Interviewer: The target is a class I SAM-dependent rRNA methyltransferase from the Terrabacteria group: MNILPELGRRFEMVIIDPPAFAKRQDEVERALTAYGRLVRLGLKLLRPGGVLVMASCSSRVSAEQFFELVHKTALGVKRPLQEIERTGHALDHPLGFPEGAYLKCLFAYAG

The starting antibody Fv, numbered sequentially along each chain, is: VH: QVQLVQSGAEVKKPGSSVKVSCKASGGDFDKSLIHWVRQAPGQGLEWIGRIILVLDKTNYNQKFKGRATITADKSTSTAYMELSSLRSEDTAVYYCARSDPDEGLYLSYWGQGTLVTVSS VL: QIQLTQSPSSLSASVGDRVTITCSASSSNIMIYWYQQKPGKAPKAWIYYTDKLVSGVPSRFSGSGSGTDYTLTISSLQPEDFATYYCQQNYHVPWTFGGGTKVEIK

Designer: All structures and effects on binding here are computed, not measured.

Interviewer: What does heavy-chain P101F do?

Designer: Pro101 in CDR-H3 rests against target Gly49 and Tyr109. Predicted affinity falls sharply. No reliable pose emerges, so I can only infer that the larger ring doesn't fit.

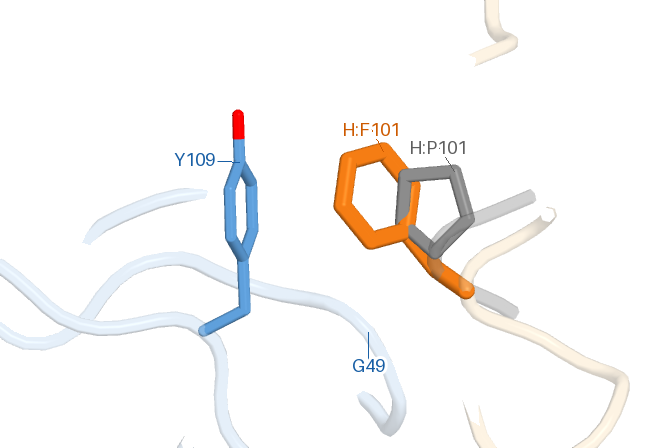
Heavy-chain P101F, with the old side chain gray, the new one orange, and target Gly49 and Tyr109 blue. The close-ups each come from a single predicted structure, whose polar contacts are dashed; the text follows the consensus of the predictions, so the two can differ.

Interviewer: And heavy-chain L33I/R50N?

Designer: Leu33 in CDR-H1 touches target Tyr109, while Arg50 in CDR-H2 hydrogen-bonds to target Gln82 and the Glu83 backbone. The pair is predicted to be deleterious. Ile33 keeps its contact, but Asn50 loses both bonds, probably for lack of reach.

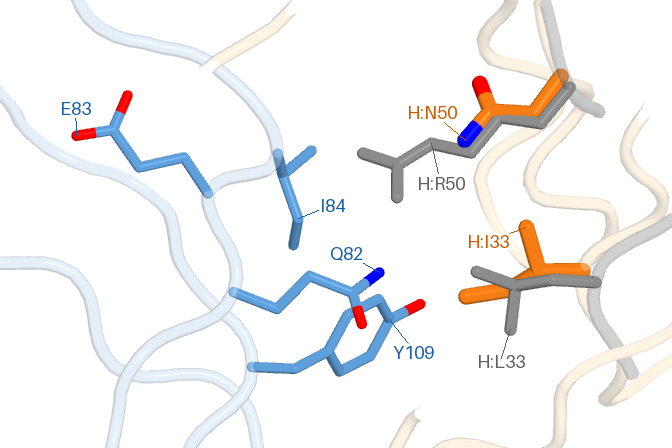
Heavy-chain L33I/R50N with target Gln82, Glu83, Ile84 and Tyr109.

Interviewer: What about heavy-chain N59Y/P101H?

Designer: Asn59 in CDR-H2 bonds to the target's Ile84 backbone, and Pro101 meets target Gly49 and Tyr109. Predicted affinity drops steeply. His101 bonds to the Gly49 backbone and still touches Tyr109, but Tyr59 makes no lasting contact, and heavy-chain Arg50 trades its two bonds for one to Ile84. Either larger residue might disturb that network.

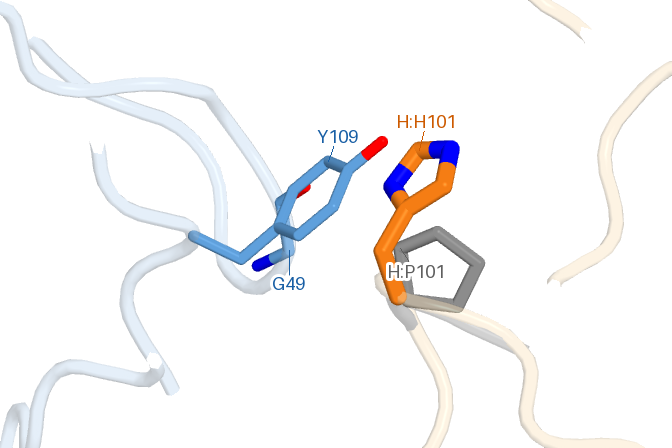
Heavy-chain P101H with target Gly49 and Tyr109.

Interviewer: How does light-chain N29V/I30Y fare?

Designer: In CDR-L1, Asn29 touches Lys72 on the target's helix, and Ile30 grazes target Leu75. The trial is predicted to be neutral. Tyr30 settles against target His71 and Leu75 while Val29 disengages, so gains and losses may cancel.

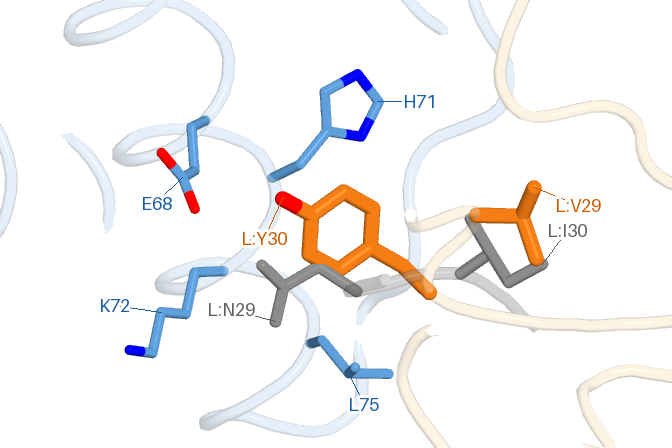
Light-chain N29V/I30Y with target His71, Lys72 and Leu75.

Interviewer: And light-chain Y91K?

Designer: Tyr91 in CDR-L3 lies against target His71 and forms a backbone-to-backbone hydrogen bond with target Glu83. Predicted affinity rises, making this variant the template for subsequent edits. Lys91 keeps both contacts and adds a salt bridge to target Glu68, the likely source of the gain.

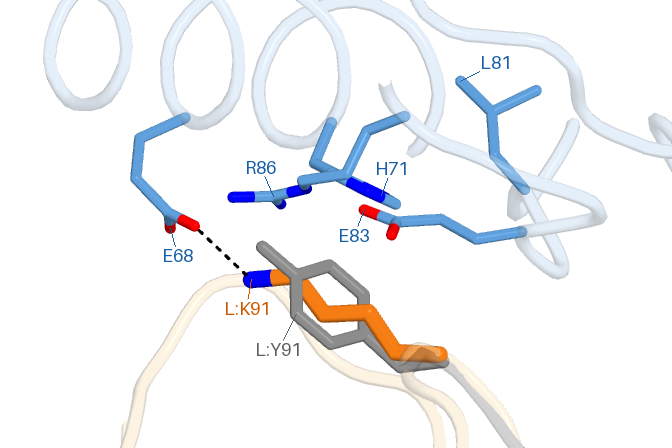
Light-chain Y91K with target Glu68, His71 and Glu83.

Interviewer: What happens with heavy-chain L55F/light-chain W95V?

Designer: Leu55 in CDR-H2 contacts target Ile84, and Trp95 in CDR-L3 contacts target Gln82. The pair is predicted to be beneficial and joins the template. Phe55 reaches Met13 and Val51 on the target's strands, while Val95 loses contact. An aromatic ring plausibly suits that hydrophobic patch, though neither edit is tested alone.

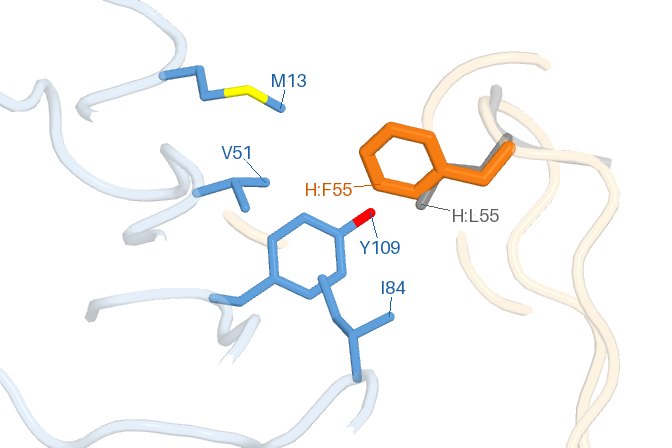
Heavy-chain L55F with target Met13, Val51 and Ile84.

Interviewer: What about light-chain N29H/H92Q?

Designer: Asn29 now bonds to target Glu68 and touches Lys72, and His92 in CDR-L3 bonds to target Glu83 and Arg86. Predicted affinity holds steady, so the template stays. His29 adds contact with target His71, perhaps offsetting the bonds Gln92 gives up.

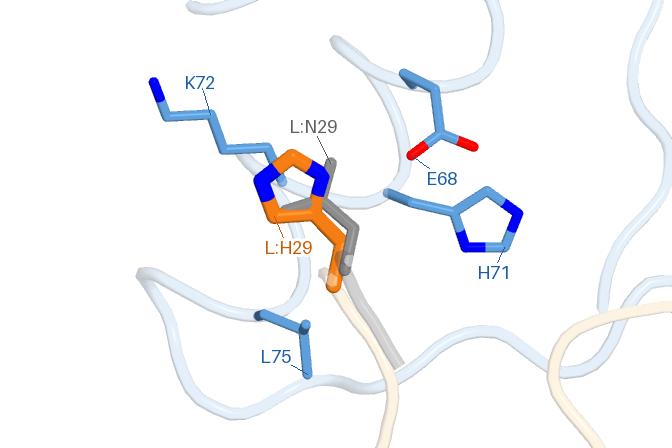
Light-chain N29H with target Glu68, His71 and Lys72.

Interviewer: And light-chain Y49I/N90K?

Designer: Tyr49 in CDR-L2 leans on target Pro80, and Asn90 in CDR-L3 on target Gln82. Predicted affinity falls. Both replacements keep those partners, but heavy-chain Leu105 loses Gln82. Lysine may crowd that spot, although the contacts don't settle the cause.

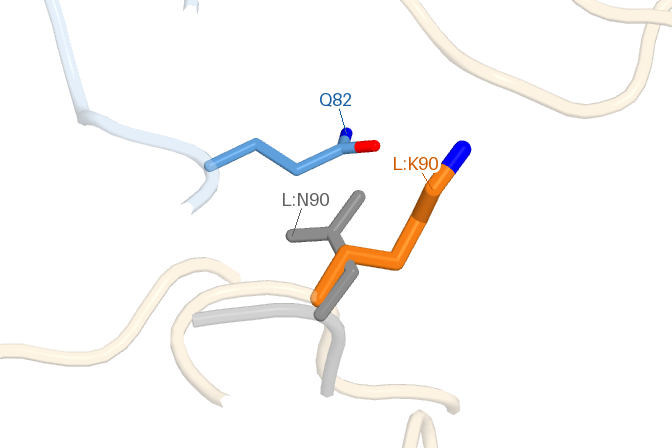
Light-chain N90K with target Gln82.

Interviewer: What does heavy-chain L33Q do?

Designer: Leu33 sits against target Tyr109. The edit is predicted to be neutral. Gln33 keeps that contact and bonds to target Gln82, but heavy-chain Lys57 and Leu105 each lose some packing, possibly cancelling the benefit.

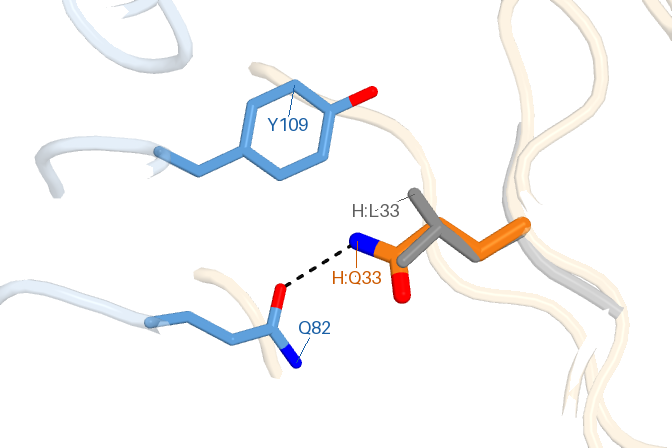
Heavy-chain L33Q with target Gln82 and Tyr109.

Interviewer: How about heavy-chain P101F/light-chain N29L?

Designer: Pro101 meets target Gly49 and Tyr109, and Asn29 meets target Glu68 and Lys72. The combination is predicted to be strongly deleterious. The binder cannot be placed with confidence, as with P101F alone, so phenylalanine is the likely cause.

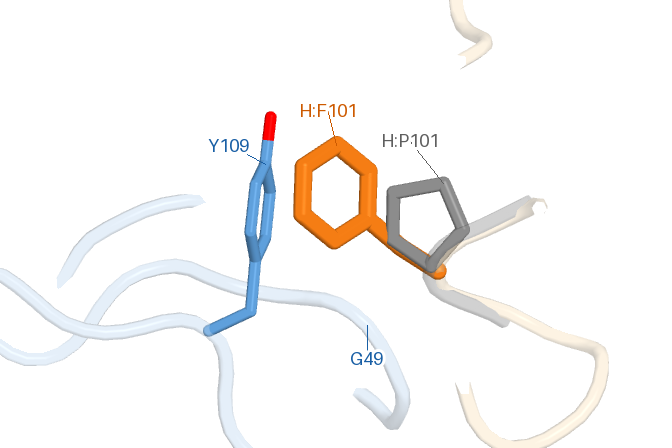
Heavy-chain P101F overlaid on the template's pose, with target Gly49 and Tyr109.

Interviewer: And heavy-chain K57H/light-chain H92Q?

Designer: Lys57 in CDR-H2 lies along target Ile84 and forms a salt bridge with Glu85, while His92 bonds to target Glu83 and Arg86. Predicted affinity hardly moves. His57 hydrogen-bonds to Glu85, which may substitute for the bridge, and Gln92 only skims the target.

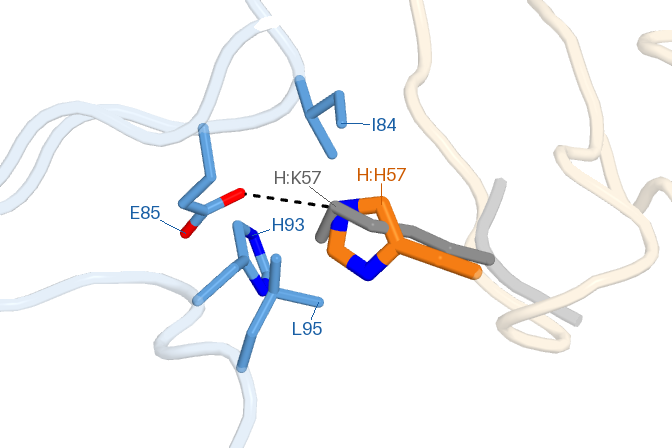
Heavy-chain K57H with target Ile84 and Glu85.

Interviewer: What about light-chain I30A/H92R?

Designer: Ile30 brushes target Leu75, and His92 has its bonds to target Glu83 and Arg86. The predicted effect is neutral. Ala30 makes no stable contact, and Arg92 lies against Arg86, where packing may compensate for the lost bonds and the repulsion between like charges.

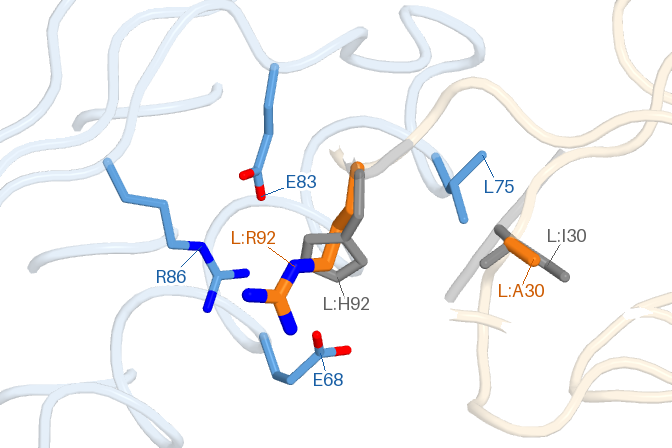
Light-chain I30A/H92R with target Leu75, Glu83 and Arg86.

Interviewer: How does heavy-chain H35D fare?

Designer: His35 in CDR-H1 scarcely reaches target Gln82. Predicted affinity is essentially unchanged. Asp35 has no steady partner, heavy-chain Arg50 loses its bond to target Glu83, and heavy-chain Lys57 leaves target Ile84. The contacts don't explain why this is tolerated.

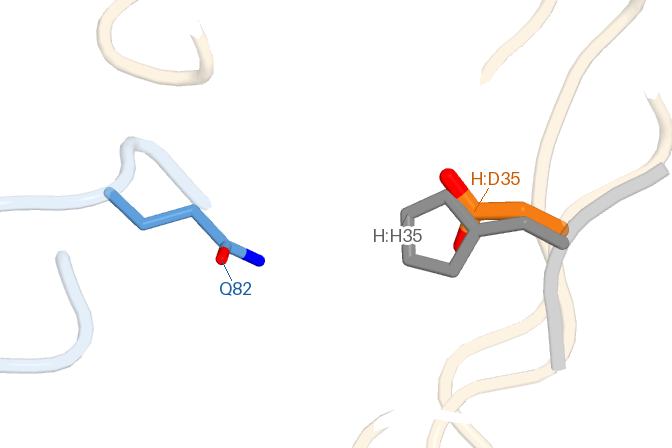
Heavy-chain H35D with target Gln82.

Interviewer: And heavy-chain N59M/light-chain K91L?

Designer: In this template Asn59 only grazes target Ile84, while Lys91 engages target Glu68, His71 and Glu83. The pair is predicted to be deleterious. Met59 remains peripheral, and Leu91 keeps the backbone bond but shifts to target Leu75 and Pro80. Losing the salt bridge probably matters, consistent with Y91K, though packing also thins elsewhere.

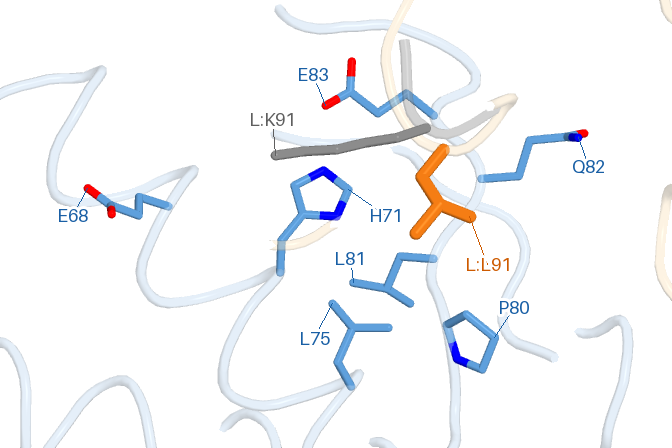
Light-chain K91L with target Glu68, His71, Leu75, Pro80 and Glu83.

Interviewer: What happens with light-chain M31V/H92R?

Designer: Met31 in CDR-L1 covers target Leu75 and Pro80, and His92 bonds to target Glu83 and Arg86. Predicted affinity rises, and both edits enter the template. Val31 keeps only Pro80, Arg92 rests against Arg86, and light-chain Asn29 gains target His71. Since H92R is neutral alongside I30A, the smaller valine may help its loop settle, but no trial isolates it.

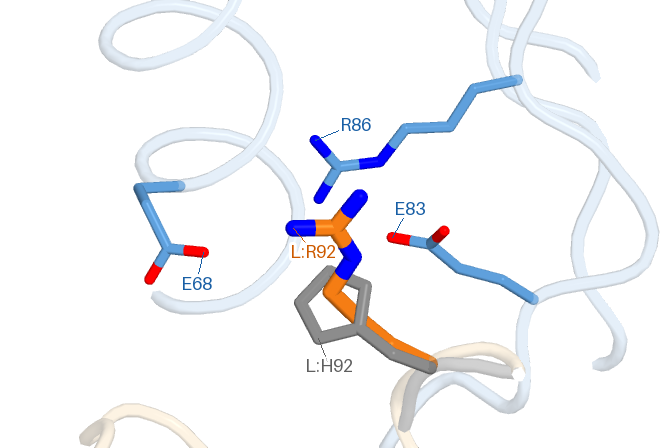
Light-chain H92R with target Glu68, Glu83 and Arg86.

Interviewer: What about light-chain I30V?

Designer: Ile30 is just within reach of target Leu75. The edit is predicted to be neutral. Val30 is similarly marginal, suggesting that this side chain contributes little.

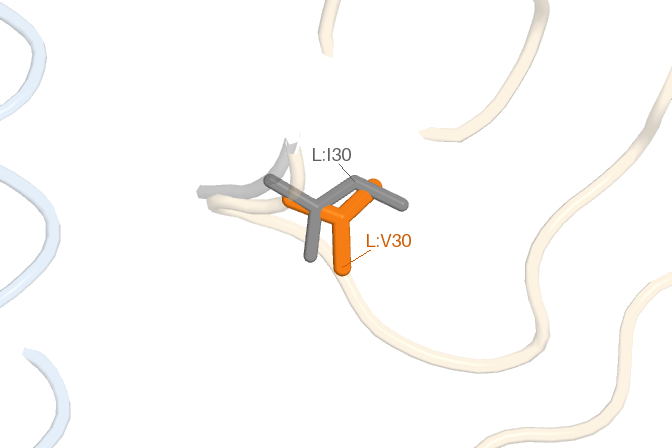
Light-chain I30V, with no target residue near enough to draw.

Interviewer: And heavy-chain I52L/L105T?

Designer: Ile52 in CDR-H2 touches target Ile84 and Tyr109, and Leu105 in CDR-H3 touches target Gln82 and Tyr109. Predicted affinity stays level. Leu52 keeps both partners, while Thr105 largely withdraws, perhaps balanced by a new bond from light-chain Asn90 to Gln82.

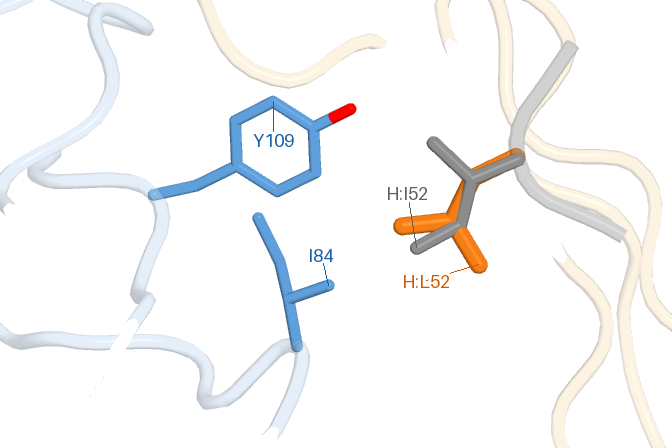
Heavy-chain I52L with target Ile84 and Tyr109.

Interviewer: Which design ranks highest overall?

Designer: The template carrying heavy-chain L55F and light-chain M31V/Y91K/H92R/W95V does. Its predicted affinity is far above the start's, and its interface is modelled with confidence. Its sequence is: VH: QVQLVQSGAEVKKPGSSVKVSCKASGGDFDKSLIHWVRQAPGQGLEWIGRIILVFDKTNYNQKFKGRATITADKSTSTAYMELSSLRSEDTAVYYCARSDPDEGLYLSYWGQGTLVTVSS VL: QIQLTQSPSSLSASVGDRVTITCSASSSNIVIYWYQQKPGKAPKAWIYYTDKLVSGVPSRFSGSGSGTDYTLTISSLQPEDFATYYCQQNKRVPVTFGGGTKVEIK

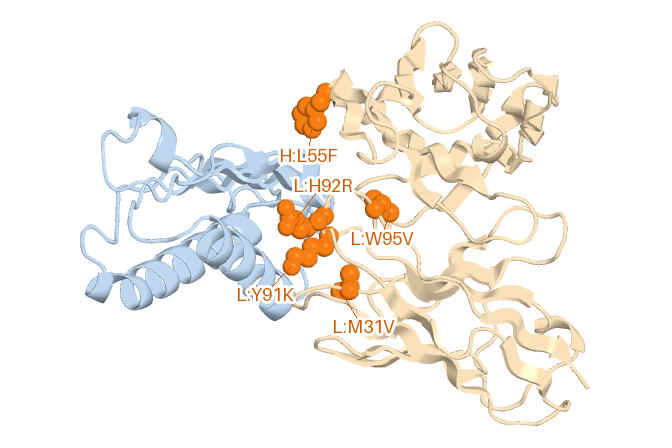
The final complex, with the target pale blue, the binder pale orange, and side chains that differ from the start as orange spheres.

Interviewer: What does this target want from a binder?

Designer: On the target's helix, the predictions favor a positive charge at light-chain 91 to pair with Glu68, the only gain traced to a single edit. On its strands, they favor hydrophobic cover from the heavy chain: Phe55 over target Met13 and Val51, and isoleucine or leucine at 52 over target Ile84 and Tyr109. The target's stretch from Gln82 to Glu85 takes polar partners, chiefly heavy-chain Arg50, along with heavy-chain Asn59 and lysine or histidine at 57. Light-chain Val31 and Tyr49 cover target Pro80. These preferences rest on paired edits and are less certain.

The predictions also favor keeping compact proline at heavy-chain 101 and avoiding aromatic rings there. They disfavor the pairs that shorten heavy-chain Arg50, remove the charge at light-chain 91, or replace light-chain Tyr49 and Asn90 together. Light-chain 30 and 92 appear to accept varied side chains.